# A helical minibinder against phosphoglycolate phosphatase

A proline, whose rigid ring offers a small nonpolar surface, sits in a loop of the target, a bacterial phosphoglycolate phosphatase. Around it lie histidines, an isoleucine-bearing helix and a stretch of alternating acids and leucines. An 81-residue minibinder meets this site with two helices. Every structure and every effect on binding described here is a computer prediction, not a measurement.

The target sequence, possibly one domain of the protein: MKRLVLFDIDGTLLNGGKLWRECFEAGFRGVFPSCPFPRVAFSGKTDRQICAEVLAKTGSSGHSIIEDVIDQMIAGYIGQLKAAVAAGRAASEVELLPGVHELLNALIGRTEVTIGLLTGNVRDGARLKLASVRIDHYFAPSFHIGAFGDDHSDRYRLPEIAVARARAELDLHFQGKEVVIIGDTVHDVNCGKSLGVRAIAVGTGRPEYRDEILRAGPDSFFETLVKTNEVLTAILE

The starting binder: SEEEKEKIRKELEEEYENIKLHIAYNTRQIFGLAEHLISTIENSGDEEKIERLKKKIKEKIQFIKGLKEELKEIKRKLEKL

The predicted pose of the binder on its target:
């Protein structure tokens, strides 16, 4: 039967090491040159949520201009990502995770499968990150299937947006277990539960989150995506 | 060396087959968009939706044309091995 297969990016398809945080901090300093970057956890958050938390911790959360400041911080971040890619840092610091090419190829070769992204990254950031490991073409040209951090700041609202977008863009109606979310955090397991989606968790993110992820009750768990046929079975059956 | 040439040949052949998968995948999506466009014209005539669907079809056609140019480039490289 038909499937909408939605991938998280960071910790699922690729690992940027310290590069993404460094780019985020550099973009912040471009907006606030004299302000130290506060300690903020990035995992499981949208780019806009991270920006809002940074502003709250720096005392810069004025309601009348906060959206403009967040837009500037994100634009700075995207500028830093572009610069890092142009300088060749992505080639040495970003890793495509094992089994991803094989899985994506197997999926696009099936007529019943539509792939997309479910990510807290803004669309431009998602495109740059995927391009850095040469998998952006699986989701090109416009990255129009899935949901992104610029669609909503609350990650838990992204699955319904992705389903609605598939209907609006392709006239394809996905529901329940026809929707498959693949990710490396507890939020990837939980975000689609209200829609009854299939959750496939991977162990390629932070190892200290493994017990939390398993406790959340994914439909399947894989240490990595290298066992292509087993992952396909979990997606399709 | 001959071993290096054979490795390059296999890598190019794999890339060629991969690009063909992408062309097929995107062609299926164009077909779906076109059916959706025709249905929209015939049932609602929603001009905003019609223009959006036309734009997406054009974008995918241009993307496929780019992929076809990549296939030609790979073929040239294989002929020079």
């Amino acid at each position: 039967m038909k499937r909408l297969v939605l991938f998280d990016i960071d910790g699922t398809l690729l690992n940027g090491g310290k590069l993404w945080r460094e780019c985020f901090e550099a973009g912040f300093r471009g907006v606030f040159p004299s302000c130290p970057f506060p300690r903020v956890a990035f995992s499981g958050k949208t780019d806009r949520q991270i920006c809002a938390e940074v502003l709250a911790k720096t005392g810069s959360s004025g309601h009348s201009i906060i959206e403009d400041v967040i837009d500037q911080m994100i634009a700075g971040y995207i500028g830093q990502l572009k610069a890092a890619v142009a300088a060749g840092r992505a080639a040495s610091e970003v890793e495509l995770l094992p089994g991803v090419h094989e899985l994506l190829n197997a999926l696009i070769g099936r007529t019943e499968v539509t792939i997309g992204l479910l990510t807290g990254n803004v669309r431009d950031g998602a495109r740059l990150k995927l391009a850095s490991v040469r998998i952006d073409h699986y989701f090109a040209p416009s990255f129009h299937i899935g949901a992104f951090g610029d669609d909503h700041s609350d990650r838990y609202r992204l699955p319904e947006i992705a389903v609605a977008r598939a209907r609006a863009e392709l006239d394809l109606h996905f529901q329940g277990k026809e929707v498959v979310i693949i990710g490396d955090t507890v939020h990837d397991v939980n975000c689609g539960k209200s829609l009854g989606v299939r959750a496939i968790a991977v162990g390629t993110g932070r190892p200290e989150y493994r017990d939390e992820i398993l406790r959340a009750g994914p439909d399947s768990f894989f240490e990595t995506l290298v066992k292509t046929n087993e992952v396909l079975t979990a997606i399709l059956e | 060396s001959e071993e290096e040439k054979e490795k390059i040949r296999k890598e190019l052949e794999e890339e060629y087959e991969n690009i063909k998968l992408h062309i097929a995948y995107n062609t299926r999506q164009i077909f779906g968009l076109a059916e959706h466009l025709i249905s929209t014209i015939e049932n609602s005539g929603d001009e905003e939706k019609i223009e959006r669907l036309k734009k997406k079809i054009k974008e995918k056609i241009q993307f496929i044309k780019g992929l076809k140019e990549e296939l030609k480039e790979i073929k040239r490289k294989l002929e020079k091995l």

Each mutant carries one or more swaps in the binder and is compared with the incumbent, the best design up to that point.

## The loops around target R110 and D171

What happens with R28P/H36A, both in binder helix 1? The pair is predicted to destabilize the complex severely. In the starting design, R28 hydrogen-bonds to the backbone of target I108 and R110 and rests against T111, while binder H36 touches target D171. The mutant cannot be placed reliably, so its contacts are unknown. Proline cannot replace arginine's hydrogen bonds and tends to break helices, which makes it a likely cause, though the swaps are not separated here.

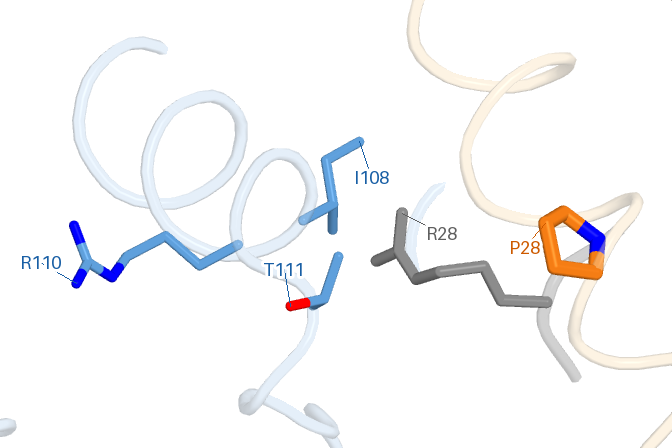
R28P overlaid on the earlier design's pose near target I108, R110 and T111, with the old side chain gray, the new one orange and target residues blue. Each close-up shows one of several predicted models, with close polar atoms joined by dashes; the discussion ignores those that don't recur across predictions.

How does R52Y, in helix 2, fare? Predicted stability is about the same, and the incumbent stays. R52 has no persistent partner in the starting design, whereas the tyrosine lies against target E169 and hydrogen-bonds to it. Binder H36 also gains a bond to that residue's backbone. However, binder K56 loses its contact and salt bridge with E169, so gains and losses may cancel.

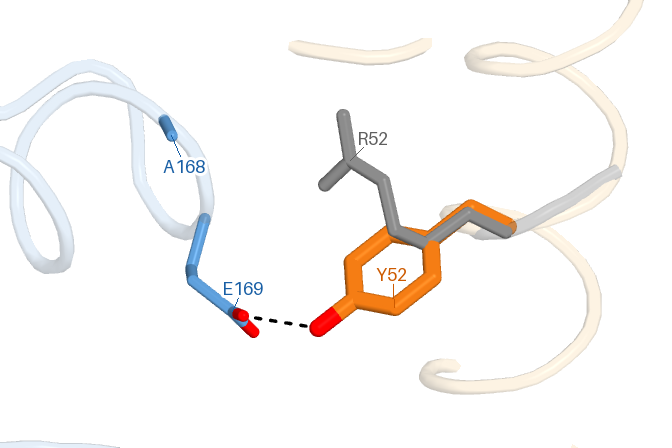
R52Y beside target A168 and E169.

What about R28I/R52F, with a swap in each helix? A large destabilization of the complex is predicted. Again no dependable binding mode emerges. Isoleucine cannot donate the hydrogen bonds that R28 makes to the target backbone. Since position 52 tolerates the similar tyrosine and both mutants lacking R28 do badly, suspicion falls on losing that arginine, although neither tests it alone.

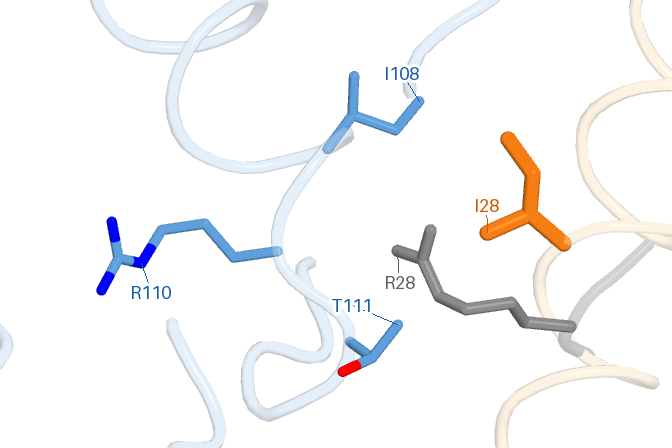
R28I with target I108, R110 and T111.

## Helix 2 and the stretch from target H137 to H144

What does K56L do in helix 2? It is predicted to stabilize the complex, and this mutant becomes the incumbent. The lysine leans on target E169 and forms a salt bridge with it, while the leucine settles against target H144. An exposed salt bridge often earns little because water competes for both charges, and covering a histidine ring with a nonpolar side chain may be worth more.

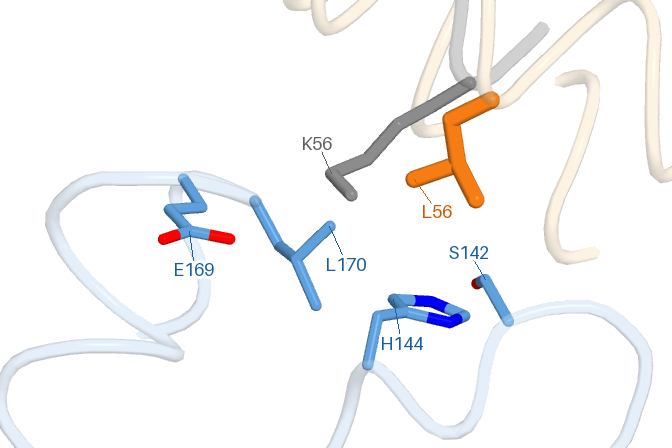
K56L among target S142, H144, E169 and L170.

Further along that helix, what is the effect of F63M? The swap is predicted to destabilize the complex and is dropped. In the incumbent, F63 spans target H137, A140 and P141. Methionine keeps the alanine and proline but loses the histidine. A flexible chain probably covers this patch less well than a broad, rigid ring.

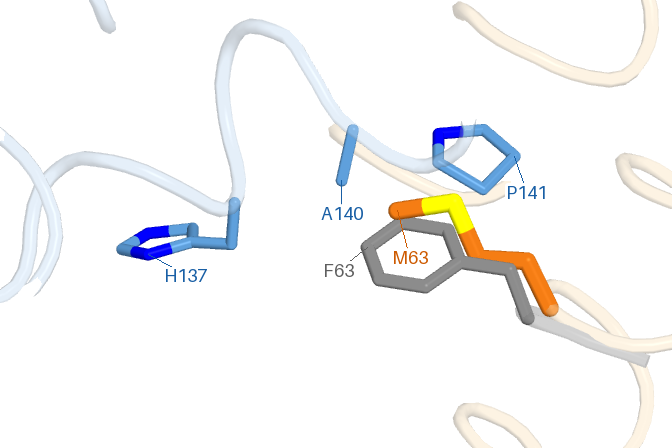
F63M facing target H137, A140 and P141.

What if position 56 changes again, with L56S? The complex is predicted to be strongly destabilized. Serine gives up the leucine's contact with target H144 and finds no lasting replacement. Being short and polar, it offers neither leucine's greasy surface nor lysine's reach, and it is less suited to a helix than either. L56 stays.

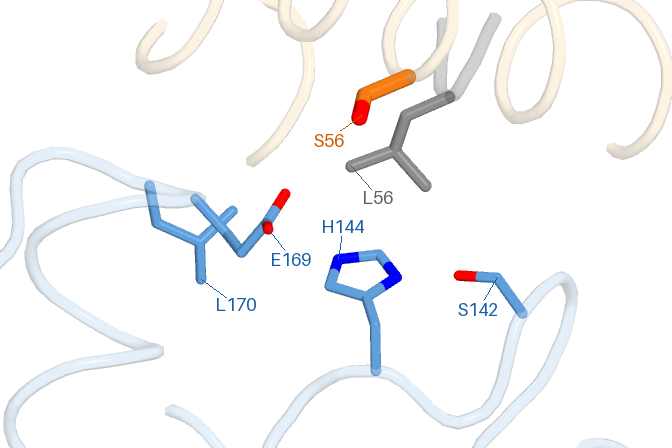
L56S near target S142, H144, E169 and L170.

How does F63L compare with the incumbent? This mutant is predicted to form a less stable complex. Leucine only grazes target P141, leaving H137 and A140 without the cover F63 provides. Binder K60 also slips off P141, while binder H36 picks up target E169. Taken with the methionine result, this suggests that position 63 needs an aromatic ring's size and shape as well as its nonpolar character.

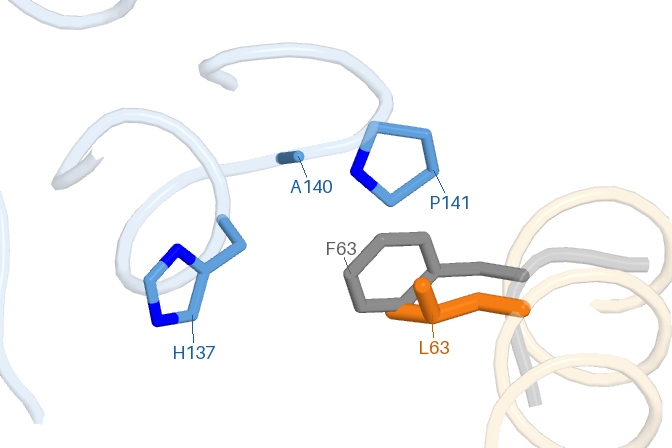
F63L opposite target H137, A140 and P141.

## Along helix 1 and around target P141

Does E11D, early in helix 1, make a difference? The predicted stability of the complex is essentially unchanged. Neither acid makes sustained contact with the target, and shortening the side chain while keeping its charge appears to matter little here. The swap is not kept.

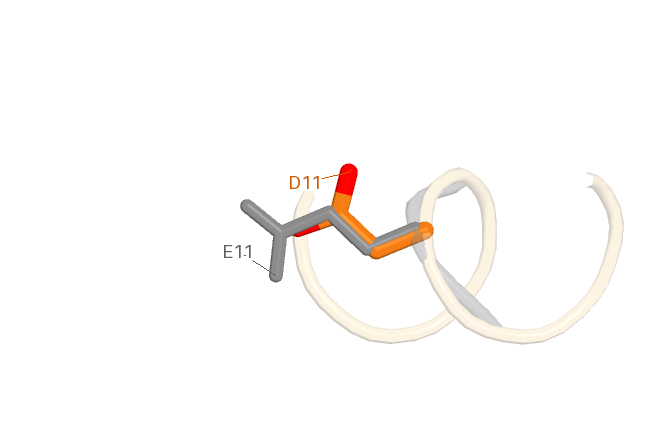
E11D, with no target residue close enough to draw.

What comes of G32H/K60Y, one swap per helix? Together they are predicted to stabilize the complex, and both enter the incumbent. Glycine has no side chain to offer, but H32 reaches target L172. Y60 keeps the lysine's contact with target P141 and also lies against H144, hydrogen-bonding to it. Binder H36 gains contact with target E169 too. Added surface coverage could explain the gain, as could removing a glycine from a helix, but this mutant cannot divide the credit.

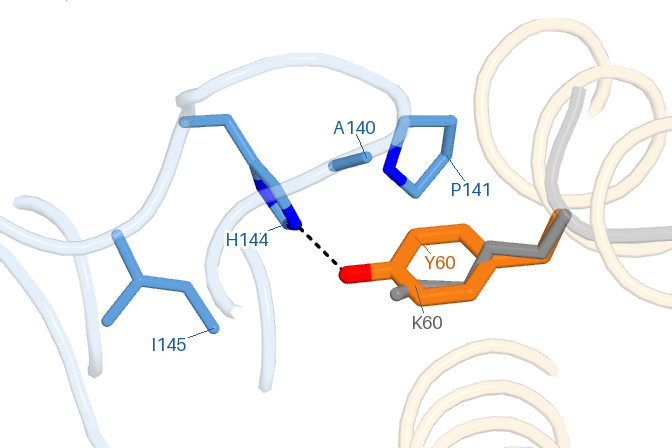
K60Y with target A140, P141, H144 and I145.

Where does Y60E leave the design? It is predicted to leave the complex about as stable as before, so Y60 remains. Glutamate still touches target P141 but loses both the packing and the hydrogen bond with H144. Those tyrosine contacts therefore seem dispensable, which hints that G32H supplies much of the preceding gain.

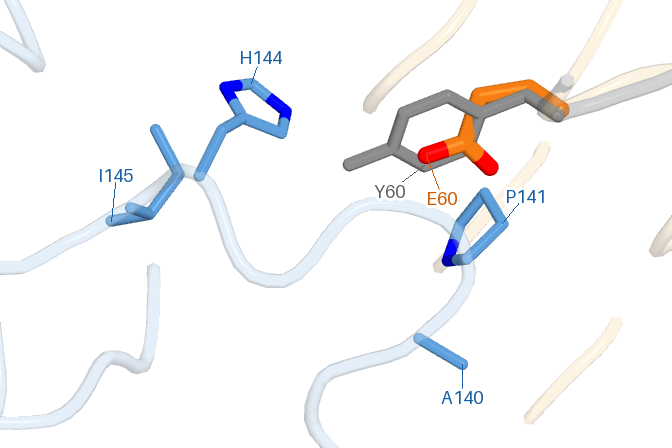
Y60E beside target A140, P141, H144 and I145.

How does N18E/H32M, within helix 1, turn out? No clear stabilization or destabilization is predicted, and neither swap is adopted. N18 hydrogen-bonds to target N105. The longer glutamate bonds to target H101 and Y138 instead, while lying against H101 and N105. M32 meets target L172 just as histidine does. Both swaps could be neutral, or one could offset the other.

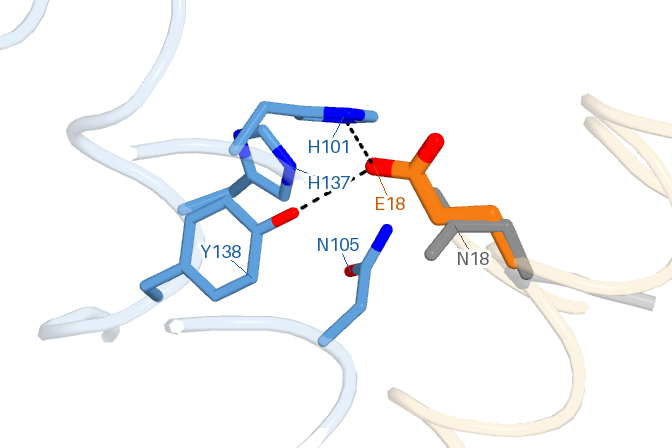
N18E among target H101, N105, H137 and Y138.

What follows from E59A in helix 2? The prediction shows no appreciable change in the stability of the complex. Alanine touches target P141 as the glutamate does, suggesting that the part of the side chain nearest the backbone is enough and that the charge adds little. The incumbent keeps E59.

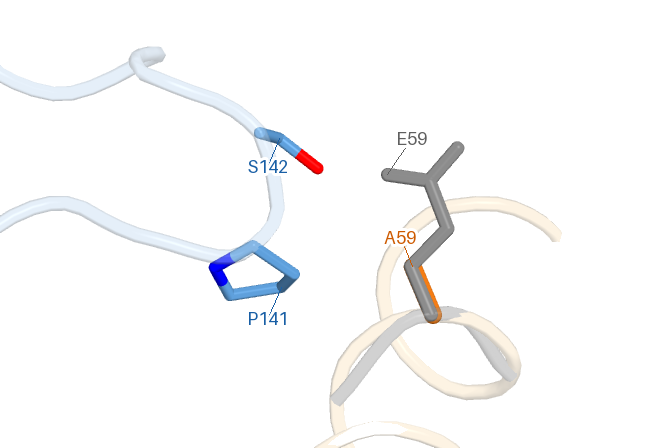
E59A next to target P141 and S142.

## The target's I115 strand and the flanks of the site

What does Y25W/E59L bring, with one swap in each helix? It is predicted to destabilize the complex greatly. Y25 nestles against target I108 and I115, and its hydroxyl can account for the hydrogen bond to the I115 backbone. Tryptophan keeps both isoleucines and adds T114, but loses that bond. L59 still touches target P141. Because position 59 tolerates alanine, the bulkier ring and missing bond at 25 are the likelier problem, though the leucine may contribute.

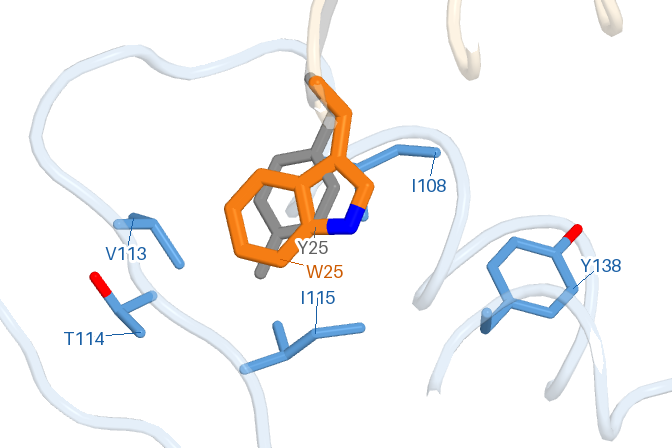
Y25W against target I108, V113, T114, I115 and Y138.

One position along helix 1, what does N26D do? The complex is predicted to be about equally stable. N26 only brushes target A140 and P141, and aspartate makes no regular contact. Elsewhere, binder N18 gains packing against target N105 as binder L21 loses it, and binder F63 loses P141. The contacts do not explain why these shifts cost so little. N26 stays.

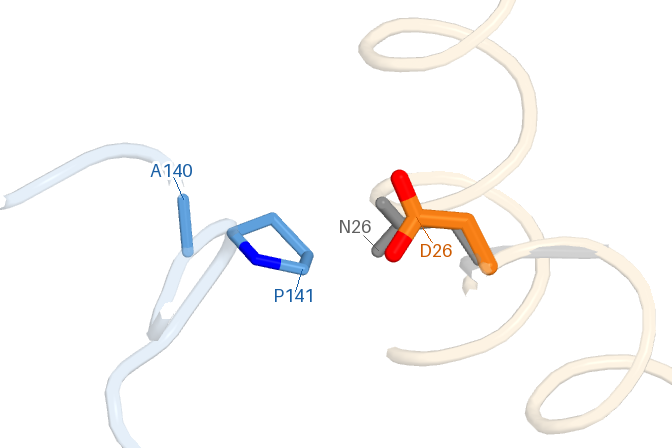
N26D near target A140 and P141.

What is the result of Y60K/G66D in helix 2? These swaps are predicted to have little net effect on the complex and are set aside. Lysine lies along target P141 and H144 without the tyrosine's hydrogen bond, and position 66 stays clear of the target as either glycine or aspartate. This agrees with Y60E in suggesting that several long side chains can serve at 60.

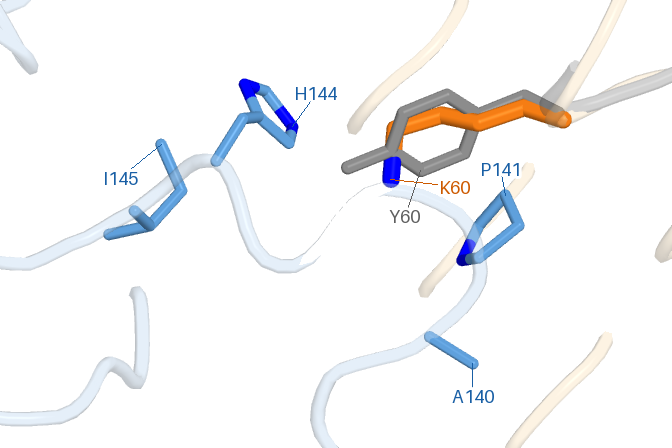
Y60K alongside target A140, P141, H144 and I145.

And the neighboring swaps Y25I/N26L in helix 1? They are predicted to destabilize the complex sharply. No trustworthy arrangement on the target is found, so new contacts cannot be read. Isoleucine lacks the ring that Y25 sets against target I108 and I115, and cannot make its hydrogen bond to the I115 backbone. Leucine replaces an asparagine that only skims target A140 and P141. Losing the tyrosine is the common thread with Y25W/E59L, although L26 is not tested alone.

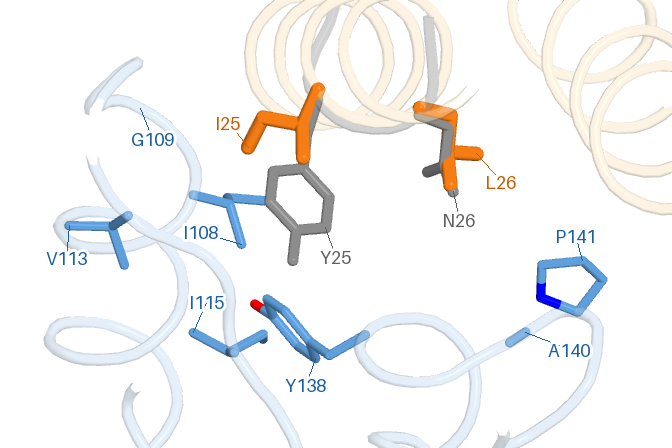
Y25I/N26L overlaid on the earlier design's pose, with target I108, I115, Y138, A140 and P141 among the residues drawn.

What happens when N18E/H36A is made in helix 1? The combination is predicted to stabilize the complex and takes over as the incumbent. E18 trades the asparagine's hydrogen bond to target N105 for bonds to H101 and Y138, while still resting on N105. A36 keeps contact with target E169 and L170 but gives up the histidine's contact with D171 and its bond to the A168 backbone. Binder K49 now touches A168 and bonds to that backbone, while binder E35 comes close to target D171, a potentially repulsive pairing.

The smaller alanine may let the binder settle differently against this loop. Still, N18E is neutral alongside H32M and H36A does badly alongside R28P, so neither swap can claim the gain alone.

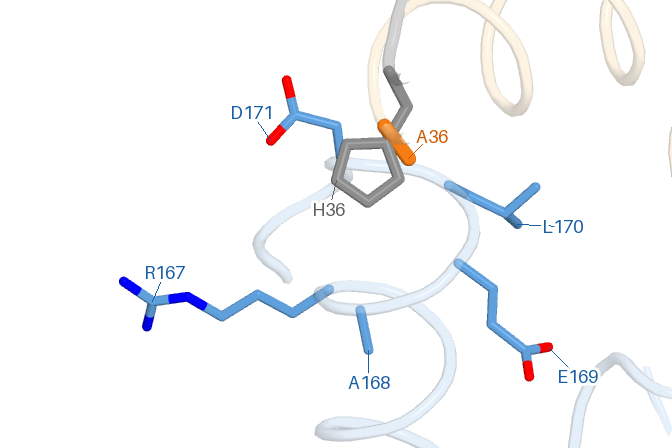
H36A beside target R167, A168, E169, L170 and D171.

## What this target wants from a binder

The best design overall carries N18E/G32H/H36A/K56L/K60Y. It is predicted to form a much more stable complex than the starting binder, and its interface is modelled with confidence.

Its sequence: SEEEKEKIRKELEEEYEEIKLHIAYNTRQIFHLAEALISTIENSGDEEKIERLKKLIKEYIQFIKGLKEELKEIKRKLEKL

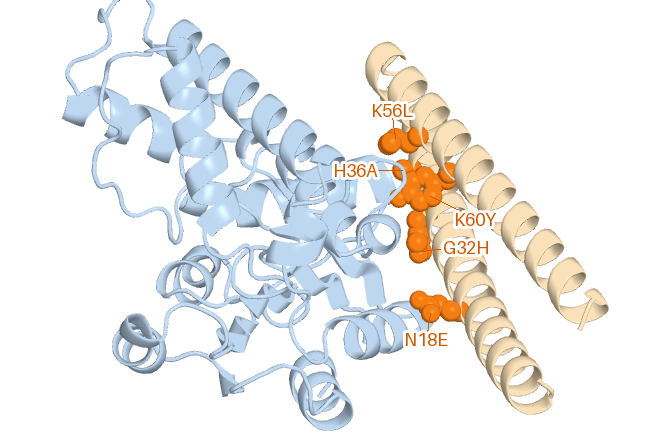
The whole final complex, with the target pale blue, the binder pale orange and the side chains that differ from the start shown as orange spheres.

On helix 1, the predictions favor keeping Y25 and R28, both of which hydrogen-bond to the target backbone. The tyrosine also covers target I108 and I115. Every mutant that replaces either residue does far worse, though always with a second swap present. Binder L21, H22 and L33 contact the target too, but are untested.

On helix 2, the predictions favor a nonpolar leucine at 56 against target H144 and an aromatic phenylalanine at 63 across target H137, A140 and P141. These preferences have the most direct support, since they come from single swaps.

Toward the edges, the favored design has a side chain at 32 long enough to reach target L172, and it pairs a hydrogen-bonding glutamate at 18 with a small alanine at 36. Positions 11, 26, 52, 59, 60 and 66 each tolerate at least one alternative.

The predictions argue against serine at 56, methionine or leucine at 63, and probably any replacement that gives up the backbone hydrogen bonds at 25 or 28. They also caution against judging a swap by its new contacts alone, since Y52 and Y60 both make hydrogen bonds that bring no clear predicted benefit.